A tyrosine in one of the target's strands sits where two loops of the starting binder meet, offering both an aromatic ring and a hydroxyl group. The target is the autotransporter domain of the immunoglobulin A1 protease from Haemophilus influenzae, and the binder is a nanobody, a single antibody domain that makes most of its contacts through three loops. All structures and binding effects described here were computed, not measured, so each is a prediction.

Target sequence: NNEGQYNVWVSNTSMNENYSSSQYRRFSSKSTQTQLGWDQTISNNVQLGGVFTYVRNSNNFDKASSKNTLAQVNFYSKYYADNHWYLGIDLGYGKFQSNLKTNHNAKFARHTAQFGLTAGKAFNLGNFGITPIVGVRYSYLSNANFALAKDRIKVNPISVKTAFAQVDLSYTYHLGEFSVTPILSARYDTNQGSGKINVNQYDFAYNVENQQQYNAGLKLKYHNVKLSLIGGLTKAKQAEKQKTAELKLSFSF

Starting nanobody sequence: QVQLVESGGGLVQAGGSLRLSCAASGNSVIFLDMGWYRQTPGSQRELVATIDVIGRNYAGNTNYVDSVKGRFTISGDNAKNTVYLQMSSLKPEDTAVYYCNLLALDILGGILREYWGQGTQVTVSS

This is the structural model for those sequences.
Amino acid sequence: NNEGQYNVWVSNTSMNENYSSSQYRRFSSKSTQTQLGWDQTISNNVQLGGVFTYVRNSNNFDKASSKNTLAQVNFYSKYYADNHWYLGIDLGYGKFQSNLKTNHNAKFARHTAQFGLTAGKAFNLGNFGITPIVGVRYSYLSNANFALAKDRIKVNPISVKTAFAQVDLSYTYHLGEFSVTPILSARYDTNQGSGKINVNQYDFAYNVENQQQYNAGLKLKYHNVKLSLIGGLTKAKQAEKQKTAELKLSFSF
Amino acid sequence: QVQLVESGGGLVQAGGSLRLSCAASGNSVIFLDMGWYRQTPGSQRELVATIDVIGRNYAGNTNYVDSVKGRFTISGDNAKNTVYLQMSSLKPEDTAVYYCNLLALDILGGILREYWGQGTQVTVSS
């Protein structure tokens, strides 16, 4: 990126979890995520930006459903060193809302705050690239109180600490003014959650599962326009396998 | 982690009785509903009975499929976090694998989750 250069981008990601069934698939969770992002290169090696994220999720079972939304803004700074290292920092704030419908209805909301650090290095061998990435994230969710039938549910603030490692593999084909870059990635997240859920007078602990993520896709570049199509799988111990598909369009000026 | 452990199945003569048990354990979720489903080979799982277990209080509302009303009773034990299905006046058509089911809320993301036990065989001989 050149000093003073702007980027704007939009992405949409579909996320599905499936339960196994006999003849028909039942979707236990469906989510869509839309992001609108902007950034500017303010010096040769420093980029500042912001991202607005909106997530809609719905869960449907025979006689129960939930609908969830998250609206979030993040601000980030990235530093790109001449030897292909990069470092990133981000801060985020958001609001999560849930509408639960079972035999009993409930609504609740939580405010979120996040802090993240990321580091990566690209190792290039001709057109082939290997990029290891590591990072940490701290996420905070505020308390929530609500009634569910005759029971009062109190959820204390939850903190989640995440460390992750990721490796991206890529190969760039140059086709005149086009660049086509297939990419594969693998990522492992280790998570430590803390917080308590109080139901009536009893306390229950909260834990967060570790995750594995595997992605494959294509990135296309033509002059100042970039297009990305990425598909993926996320696995955890108790959660159903999650399938994802992301489309991203970027424009520089 | 959530776990459901079933027990109590077996072979019984028609007209007899069995009691199934399902012990529930886990953290990070709020229990909403527990129940029993049954399945015969080549068929879909069918609901048998449910009980509200909000707050791990096993005295909530119950519901039964018509074919078992008056013969089966679902109940729970708060101290043991266990749900029972008392089956009486058993008929050969009650022969099936019986599965314990838990519906719960993961409060972090507002996600409803469903958990199943391993299944226990009930065989009613004529």

Residues are numbered sequentially along each chain. The tyrosine is the target's Tyr206. In the starting model it met Ser28 in the nanobody's first loop and Asp106 and Leu108 in its third. Around it lay a greasy strand surface that included Leu100, Phe108, Ile153 and Ile197, and beyond that a more polar edge with Asn59, Ser66 and Asn68. The third loop covered most of this ground, while Ile54 and Arg56 of the second loop reached Leu148, Asp151 and Phe204. This design was the first baseline.

The first variant carried arginine in place of Ser28 in the first loop, alanine in place of Gly55 in the second, and isoleucine in place of Leu108 and tryptophan in place of Glu114 in the third. Its predicted affinity was much lower, and the baseline stayed. Ser28 had hydrogen-bonded to the target's Ala205 and Asn207 and touched Tyr206; Leu108 had packed on Leu141 and Tyr206, and Glu114 on Phe61. Gly55 had made only slight contact with Val199. The variant could not be placed reliably, so no new contacts can be described. Arginine and tryptophan are far bulkier than the residues they replaced, which may have crowded the surface.

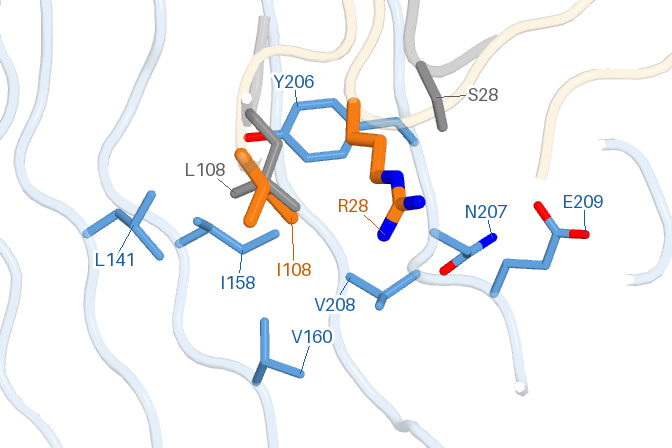
Arginine in place of Ser28 and isoleucine in place of Leu108, near the target's Leu141, Ile158, Tyr206 and Asn207; old side chains are gray, new ones orange and target residues blue. In every panel, a dashed line is a polar contact in that particular model; a bond that most other predictions lack is treated as absent in the text.

Next came glycine in place of Val29 in the first loop, together with asparagine in place of Leu108 in the third. Predicted affinity was again much lower than the baseline's, which was kept. Val29 had no steady partner on the target, whereas Leu108 packed on the target's Leu141 and Tyr206. With no trustworthy pose for the variant, the contacts cannot show which substitution mattered, or why.

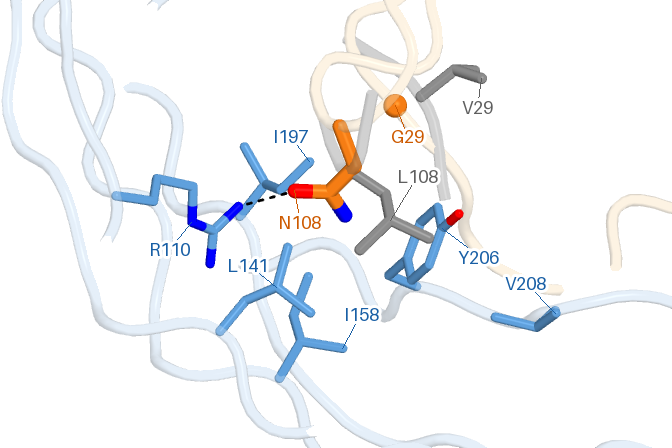
Asparagine in place of Leu108 and glycine in place of Val29, with the target's Arg110, Leu141, Ile158, Ile197 and Tyr206.

A third variant had lysine in place of Ile54 in the second loop, and methionine in place of Gly110 and asparagine in place of Leu112 in the third. This too had a much lower predicted affinity, leaving the baseline as it was. Ile54 had packed on the target's Leu148 and Asp151. Gly110 had used its backbone to hydrogen-bond to Ser66 and Asn68, and Leu112 had covered Phe61, Ala64 and Leu100, among others. The model of the variant settled on no clear arrangement. One likely factor is that two greasy side chains facing greasy neighbors had become polar or charged.

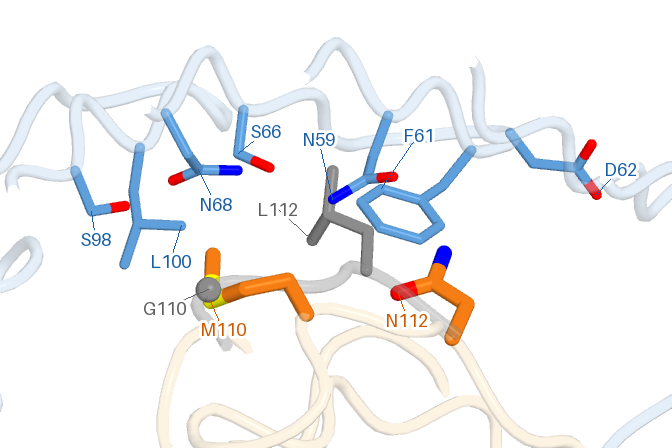
Asparagine in place of Leu112 and methionine in place of Gly110, beside the target's Asn59, Phe61, Ser66, Asn68 and Leu100.

In the following variant, proline replaced Ile30 in the first loop, serine replaced Gly55 in the second, and leucine replaced Ile107 in the third. Predicted affinity fell far below the baseline, which stood. Ile30 had packed on the target's Ile153 and Ile197, and Ile107 had sat among Phe108, Phe146, Val155 and Ile197. No dependable interface was predicted afterwards. Leucine is as greasy as isoleucine and the same size, so polarity and bulk do not explain the result at that position.

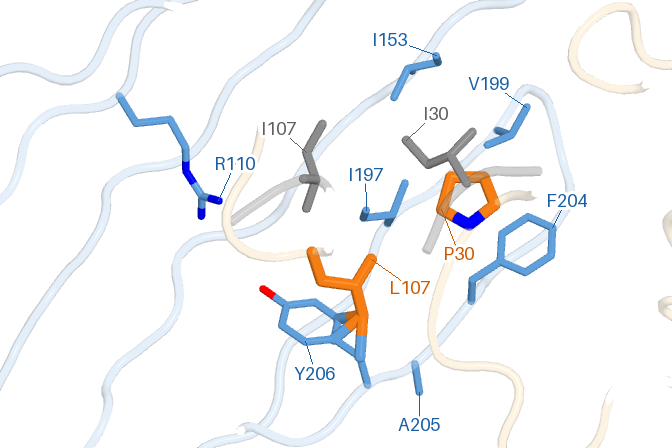
Leucine in place of Ile107 and proline in place of Ile30, with the target's Arg110, Ile153, Ile197, Phe204 and Tyr206.

Methionine then stood in place of both Asn27 in the first loop and Gly55 in the second, with glutamine in place of Asn57 in the second and tyrosine in place of Ile107 in the third. The outcome was a much lower predicted affinity, and the baseline did not change. Asn27 had hydrogen-bonded to the target's Asn207, Asn57 had no steady partner, and Ile107 had filled the greasy patch around Phe108 and Ile197. The variant's own binding position was unclear. Tyrosine is larger than isoleucine and carries a polar hydroxyl, so it may have suited that patch poorly.

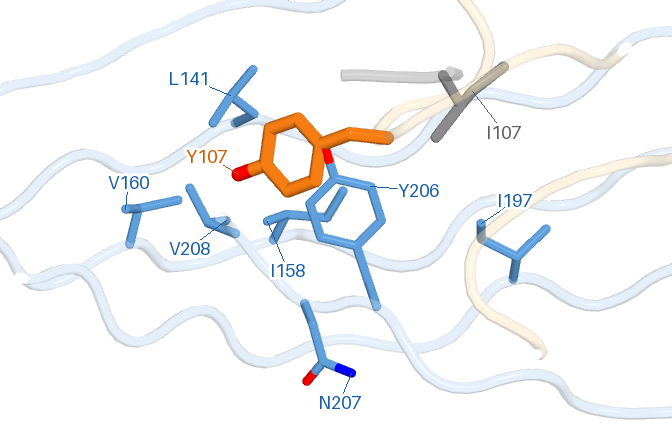
Tyrosine in place of Ile107, laid onto the earlier design's pose, with the target's Leu141, Ile158, Ile197 and Tyr206.

Two charged residues came next: lysine in place of Ile30 in the first loop and glutamate in place of Gly55 in the second. Compared with the baseline, which was retained, predicted affinity was much lower. Ile30 had rested on the target's Ile153 and Ile197, and Gly55 had only grazed Val199. No reliable pose emerged. A charge placed against these greasy residues is a plausible cause, though the two substitutions were not separated.

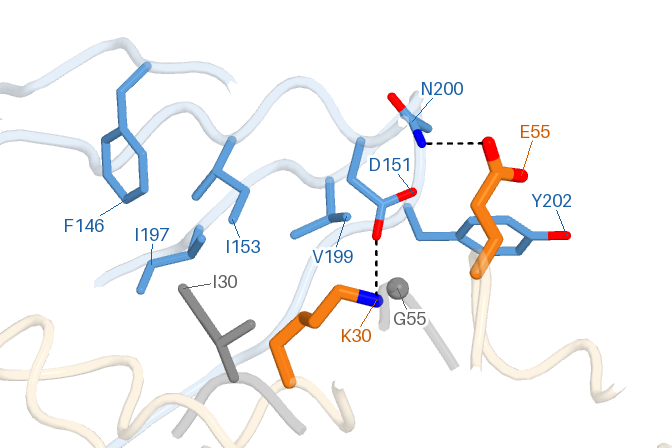
Lysine in place of Ile30 and glutamate in place of Gly55, near the target's Asp151, Ile153, Ile197, Val199 and Asn200.

The next variant combined glutamine in place of Ser28 in the first loop with isoleucine in place of Leu105 and threonine in place of Glu114 in the third. Its predicted affinity was much lower, so the baseline remained. Ser28 had bonded to the target's Ala205 and Asn207, Leu105 had packed on Leu100, and Glu114 had lain against Phe61. The prediction gave no firm replacement for any of these. Glutamine is larger than serine and may have fitted badly beside Tyr206.

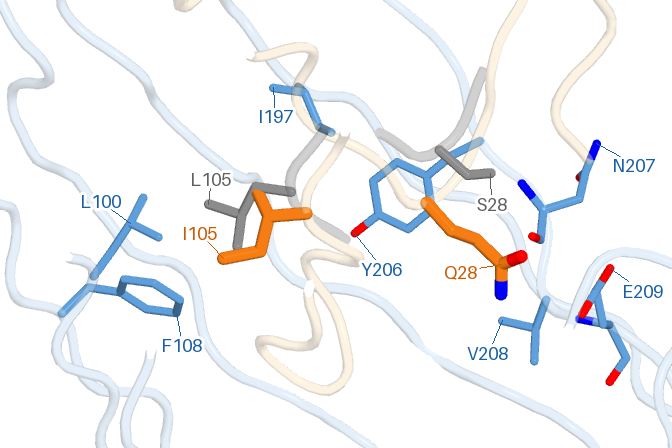
Glutamine in place of Ser28 and isoleucine in place of Leu105, with the target's Leu100, Phe108, Ile197, Tyr206 and Asn207.

Asparagine in place of Ile54 in the second loop was then joined by proline in place of Leu105 and lysine in place of Gly109 in the third. Predicted affinity was much lower once more, and the baseline was kept. Ile54 had packed on the target's Leu148 and Asp151, Leu105 on Leu100, and the backbone of Gly109 had hydrogen-bonded to Asn68. The variant's placement was too uncertain to read. Polar asparagine probably made a weaker partner for Leu148 than greasy isoleucine.

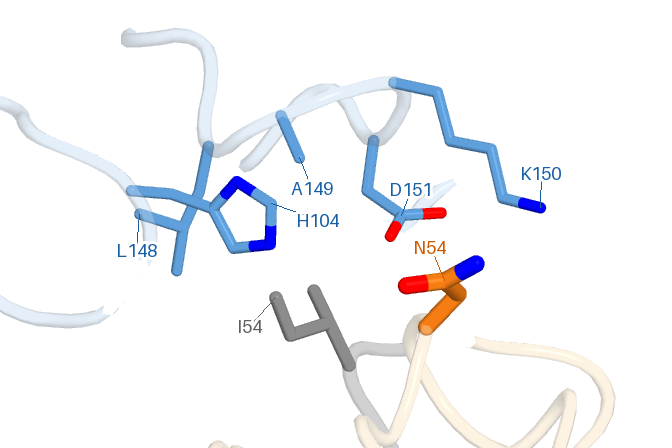
Asparagine in place of Ile54, laid onto the earlier design's pose, with the target's His104, Leu148, Ala149, Lys150 and Asp151.

Three third-loop substitutions followed: proline in place of Ile107, threonine in place of Gly109 and lysine in place of Ile111. Predicted affinity was higher, and this variant became the new baseline. Pro107 kept the target's Val155 and Ile197 and added Tyr206, but lost Phe108 and Phe146. Thr109 made only light contact with Asn68 and Phe96, without the glycine's backbone bond. Ile111 had packed on Asn59 alone; Lys111 also reached Glu17 and Asn57 and formed a salt bridge with Glu17. Leu105 lost its packing on Leu100, and Leu112 its backbone bond to Asn59. The new pairing of opposite charges may have helped, but the three substitutions were tested together.

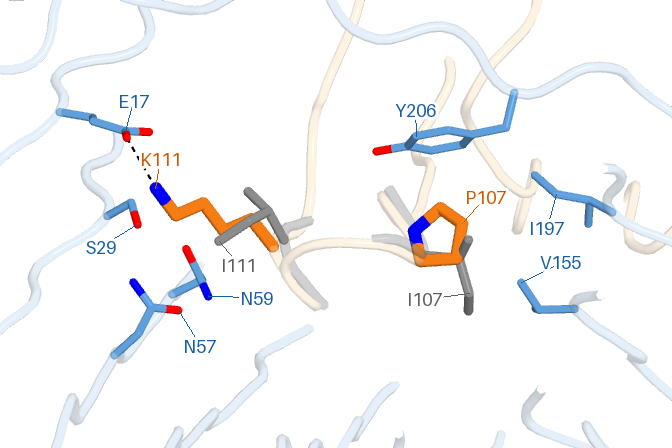
Proline in place of Ile107 and lysine in place of Ile111, with the target's Glu17, Asn59, Val155, Ile197 and Tyr206.

On that baseline, phenylalanine replaced Tyr58 in the second loop, while in the third phenylalanine replaced Leu105, asparagine replaced Leu108 and tyrosine replaced Arg113. Predicted affinity rose again, and the variant was carried forward. Residue 58 had no steady partner before or after. Leu105 had made slight contact with the target's Leu100 and Phe108; Phe105 packed on both. Asn108 gave up Leu141 but hydrogen-bonded to Arg110 and packed on Ile158 and Tyr206. Arg113 had touched nothing steadily, whereas Tyr113 packed on Phe27. Against this, Ile30 lost Ile197 and Asp106 lost its bond to Tyr206. Added aromatic contact is a reasonable explanation, though not an isolated one. Asparagine at 108 had also been part of an earlier variant with much lower predicted affinity, so its effect seems to depend on its surroundings.

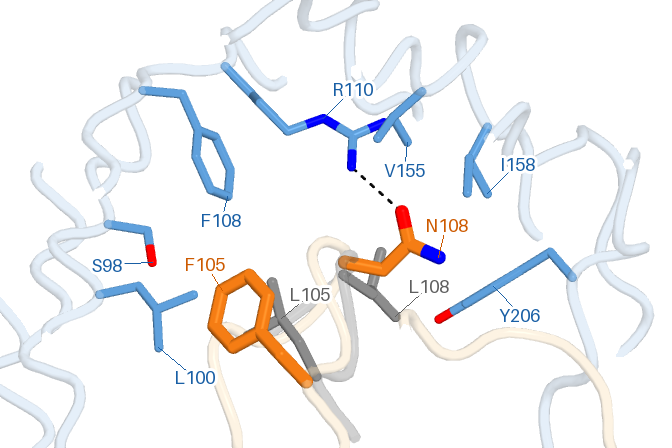
Asparagine in place of Leu108 and phenylalanine in place of Leu105, with the target's Leu100, Phe108, Arg110, Ile158 and Tyr206.

The third loop then received threonine in place of Phe105, leucine in place of Gly110 and tryptophan in place of Leu112. Predicted affinity was much lower, and the baseline held. Phe105 had packed on the target's Leu100 and Phe108. The backbone of Gly110 had hydrogen-bonded to Asn59, Ser66 and Asn68, and Leu112 had covered a patch from Asn59 to Leu100. None of this could be traced in the variant, which had no settled pose. The extra bulk at 110 and 112 may have been too much for a closely packed region.

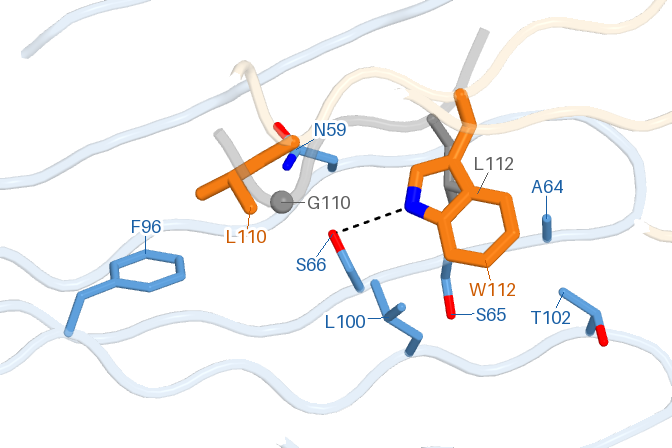
Tryptophan in place of Leu112 and leucine in place of Gly110, with the target's Asn59, Ala64, Ser66, Phe96 and Leu100.

Another variant took methionine in place of Asn27 in the first loop, histidine in place of Gly55 in the second, and valine in place of Thr109 and asparagine in place of Lys111 in the third. Its predicted affinity was much lower, so it was not carried forward. Asn27 and Thr109 had made only slight contacts, but the backbone of Gly55 had hydrogen-bonded to the target's Asn200, and Lys111 had formed salt bridges with Glu17 and Glu240. The new interface could not be resolved. Asparagine has no charge with which to answer those two acids, a likely part of the loss.

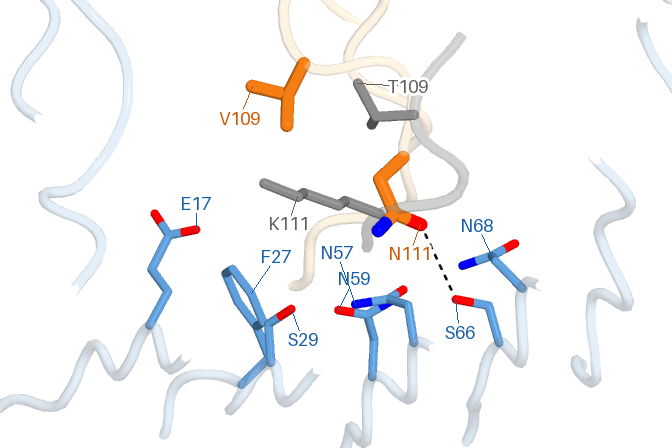
Asparagine in place of Lys111 and valine in place of Thr109, with the target's Glu17, Phe27, Asn59, Ser66 and Asn68.

Glycine in place of Val29 returned, now paired with tryptophan in place of Phe31, also in the first loop. Predicted affinity was higher, and this variant became the baseline. Gly29 brushed the target's Ile197, as Val29 had, and also Phe204; residue 31 had no steady partner in either model. Nearby, Ile30 regained its packing on Ile197, while the Ser28 side chain lost its hydrogen bonds to the backbones of Ala205 and Asn207. These mixed changes do not clearly explain the gain.

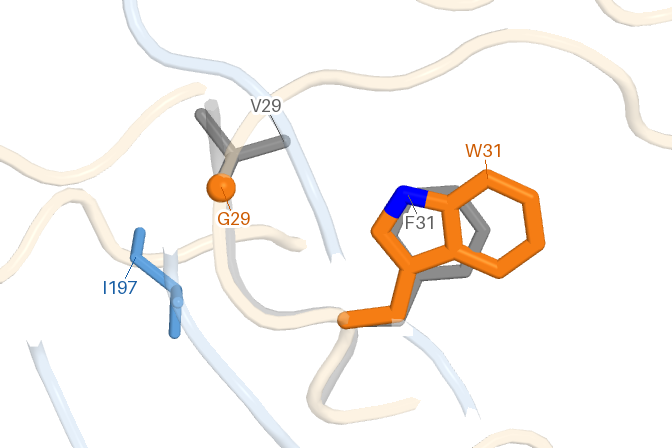
Glycine in place of Val29 and tryptophan in place of Phe31, near the target's Ile197.

Two third-loop substitutions were tried next, valine in place of Thr109 and leucine in place of Tyr113. Predicted affinity was lower, and the baseline was retained. The listed contacts hardly moved: residue 109 still made light contact with the target's Asn68, Phe96 and Tyr206, and residue 113 still packed on Phe27. Leucine lacks tyrosine's aromatic ring, which may make it a poorer match for Phe27, but the contacts alone do not settle the matter.

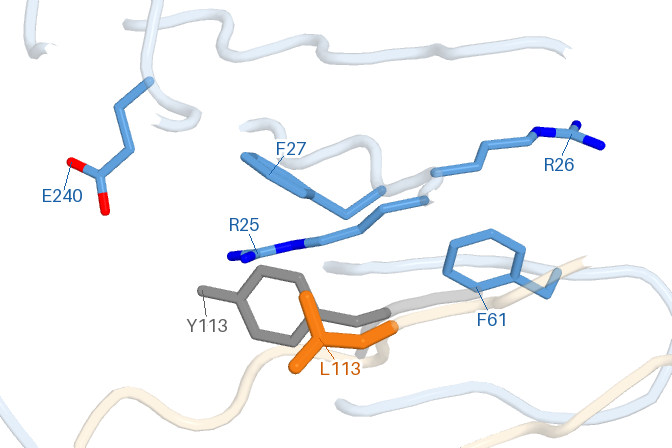
Leucine in place of Tyr113, with the target's Arg25, Arg26, Phe27, Phe61 and Glu240.

A broader variant placed glutamate in place of Asn27 and phenylalanine in place of Leu32 in the first loop, threonine in place of Asn57 in the second, and tryptophan in place of Tyr115 in the third. Predicted affinity was lower than the baseline's, which stayed. Glu27 exchanged packing on the target's Phe204 for contact with Ala205, including a hydrogen bond to its backbone. Phe32 left Leu100 for Ala64 and Thr102. Residue 57 made only slight contact in both models, and Trp115 kept Arg25 and added Tyr24. Elsewhere, Ile54 lost His104 and Asn101 lost its hydrogen bond to Lys63. Those losses may have outweighed the new contacts.

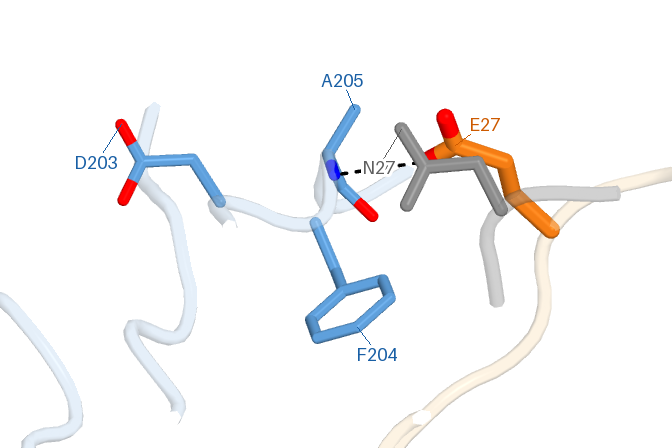
Glutamate in place of Asn27, with the target's Asp203, Phe204 and Ala205.

Phenylalanine in place of Ile30, proline in place of Leu32 and glutamate in place of Asp33, all in the first loop, were then combined with alanine in place of Arg56 in the second. The result was a lower predicted affinity and no change of baseline. Phe30 kept the target's Ile153 and gained Phe146, Leu148 and Val199, but lost Ile197. Pro32 exchanged Leu100 for Thr102. Glu33 kept the salt bridge with Lys63 that Asp33 had made. Arg56 had packed on Tyr202 and Phe204, while the much smaller Ala56 touched nothing steadily, which may have contributed to the drop.

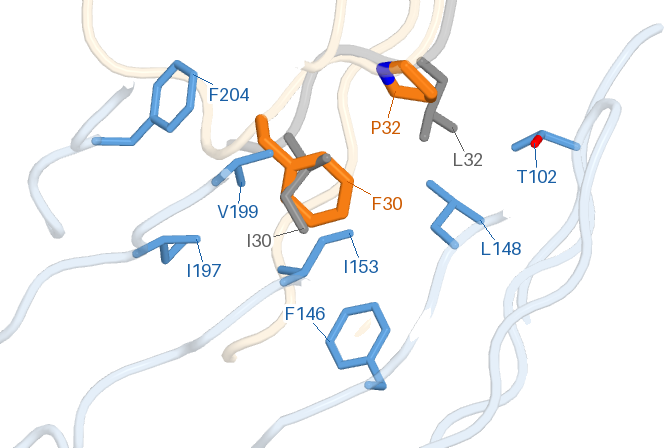
Phenylalanine in place of Ile30 and proline in place of Leu32, with the target's Thr102, Phe146, Ile153, Ile197 and Val199.

The last variant had serine in place of Asn27 in the first loop, valine in place of both Ile54 and Gly55 in the second, and serine in place of Leu112 in the third. Predicted affinity was much lower, and the baseline stood. Ser27 only grazed the target's Phe204. Val54 kept Asp151 but lost His104 and Leu148, and Val55 packed on Val199 at the cost of the glycine's backbone bond to Asn200. Leu112 had covered Asn59, Phe61, Ala64, Ser65 and Ser66; Ser112 kept only Phe61. Serine is small and polar, so it probably could not fill the space leucine had occupied.

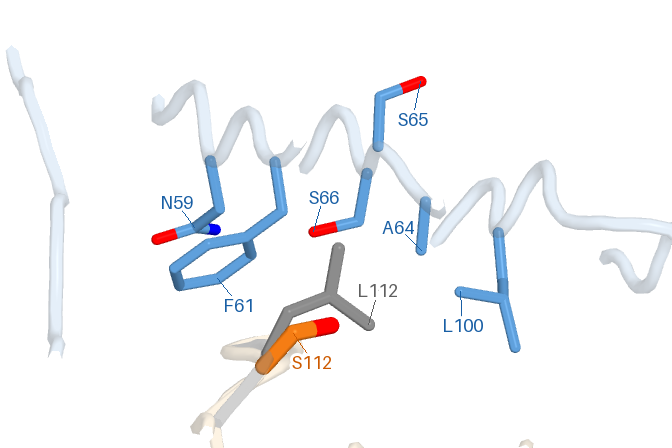
Serine in place of Leu112, with the target's Asn59, Phe61, Ala64, Ser65, Ser66 and Leu100.

The best design overall was therefore the variant that introduced Gly29 and Trp31, built on the two earlier gains. Its predicted affinity was much higher than that of the starting nanobody.

Final nanobody sequence: QVQLVESGGGLVQAGGSLRLSCAASGNSGIWLDMGWYRQTPGSQRELVATIDVIGRNFAGNTNYVDSVKGRFTISGDNAKNTVYLQMSSLKPEDTAVYYCNLLAFDPNTGKLYEYWGQGTQVTVSS

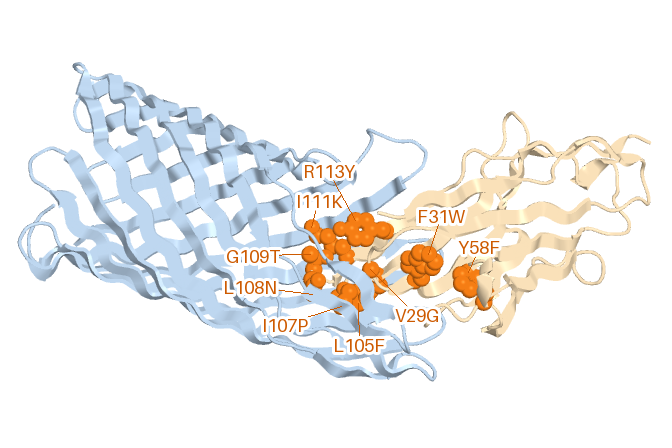
The whole final complex, with the target in pale blue, the nanobody in pale orange and the side chains that differ from the start shown as orange spheres.

What this target wants, as far as the predictions go, is a third loop that is greasy and aromatic at its center and charged toward its edge. They favor phenylalanine at 105 against the target's Leu100 and Phe108, proline at 107 against Phe108, Val155 and Ile197, and asparagine at 108 beside Arg110 and Tyr206. At 111 they favor lysine, whose positive charge answers Glu17 and Glu240, and at 113 tyrosine, which meets Phe27. Glu114 pairs with Arg26 in the final model and is best kept. These gains arrived in groups, so the share owed to each residue is uncertain.

Leu112 looks like an anchor: asparagine, tryptophan and serine there all appeared in variants with much lower predicted affinity, which suggests a greasy side chain of middling size. Gly110 is best left alone, since its backbone bonds to Asn59, Ser66 and Asn68, and both larger residues tried there came with large losses. In the second loop, Ile54 suits His104 and Leu148 better than lysine, asparagine or valine appeared to, Gly55 had no successful replacement, and Arg56 is worth keeping for Tyr202 and Phe204. In the first loop, isoleucine at 30 suits Ile153 and Ile197, and Asp33 pairs with Lys63. The predictions advise against charge at 30, bulk at 110 and small or polar side chains at 112, though every one of these was tested alongside other substitutions.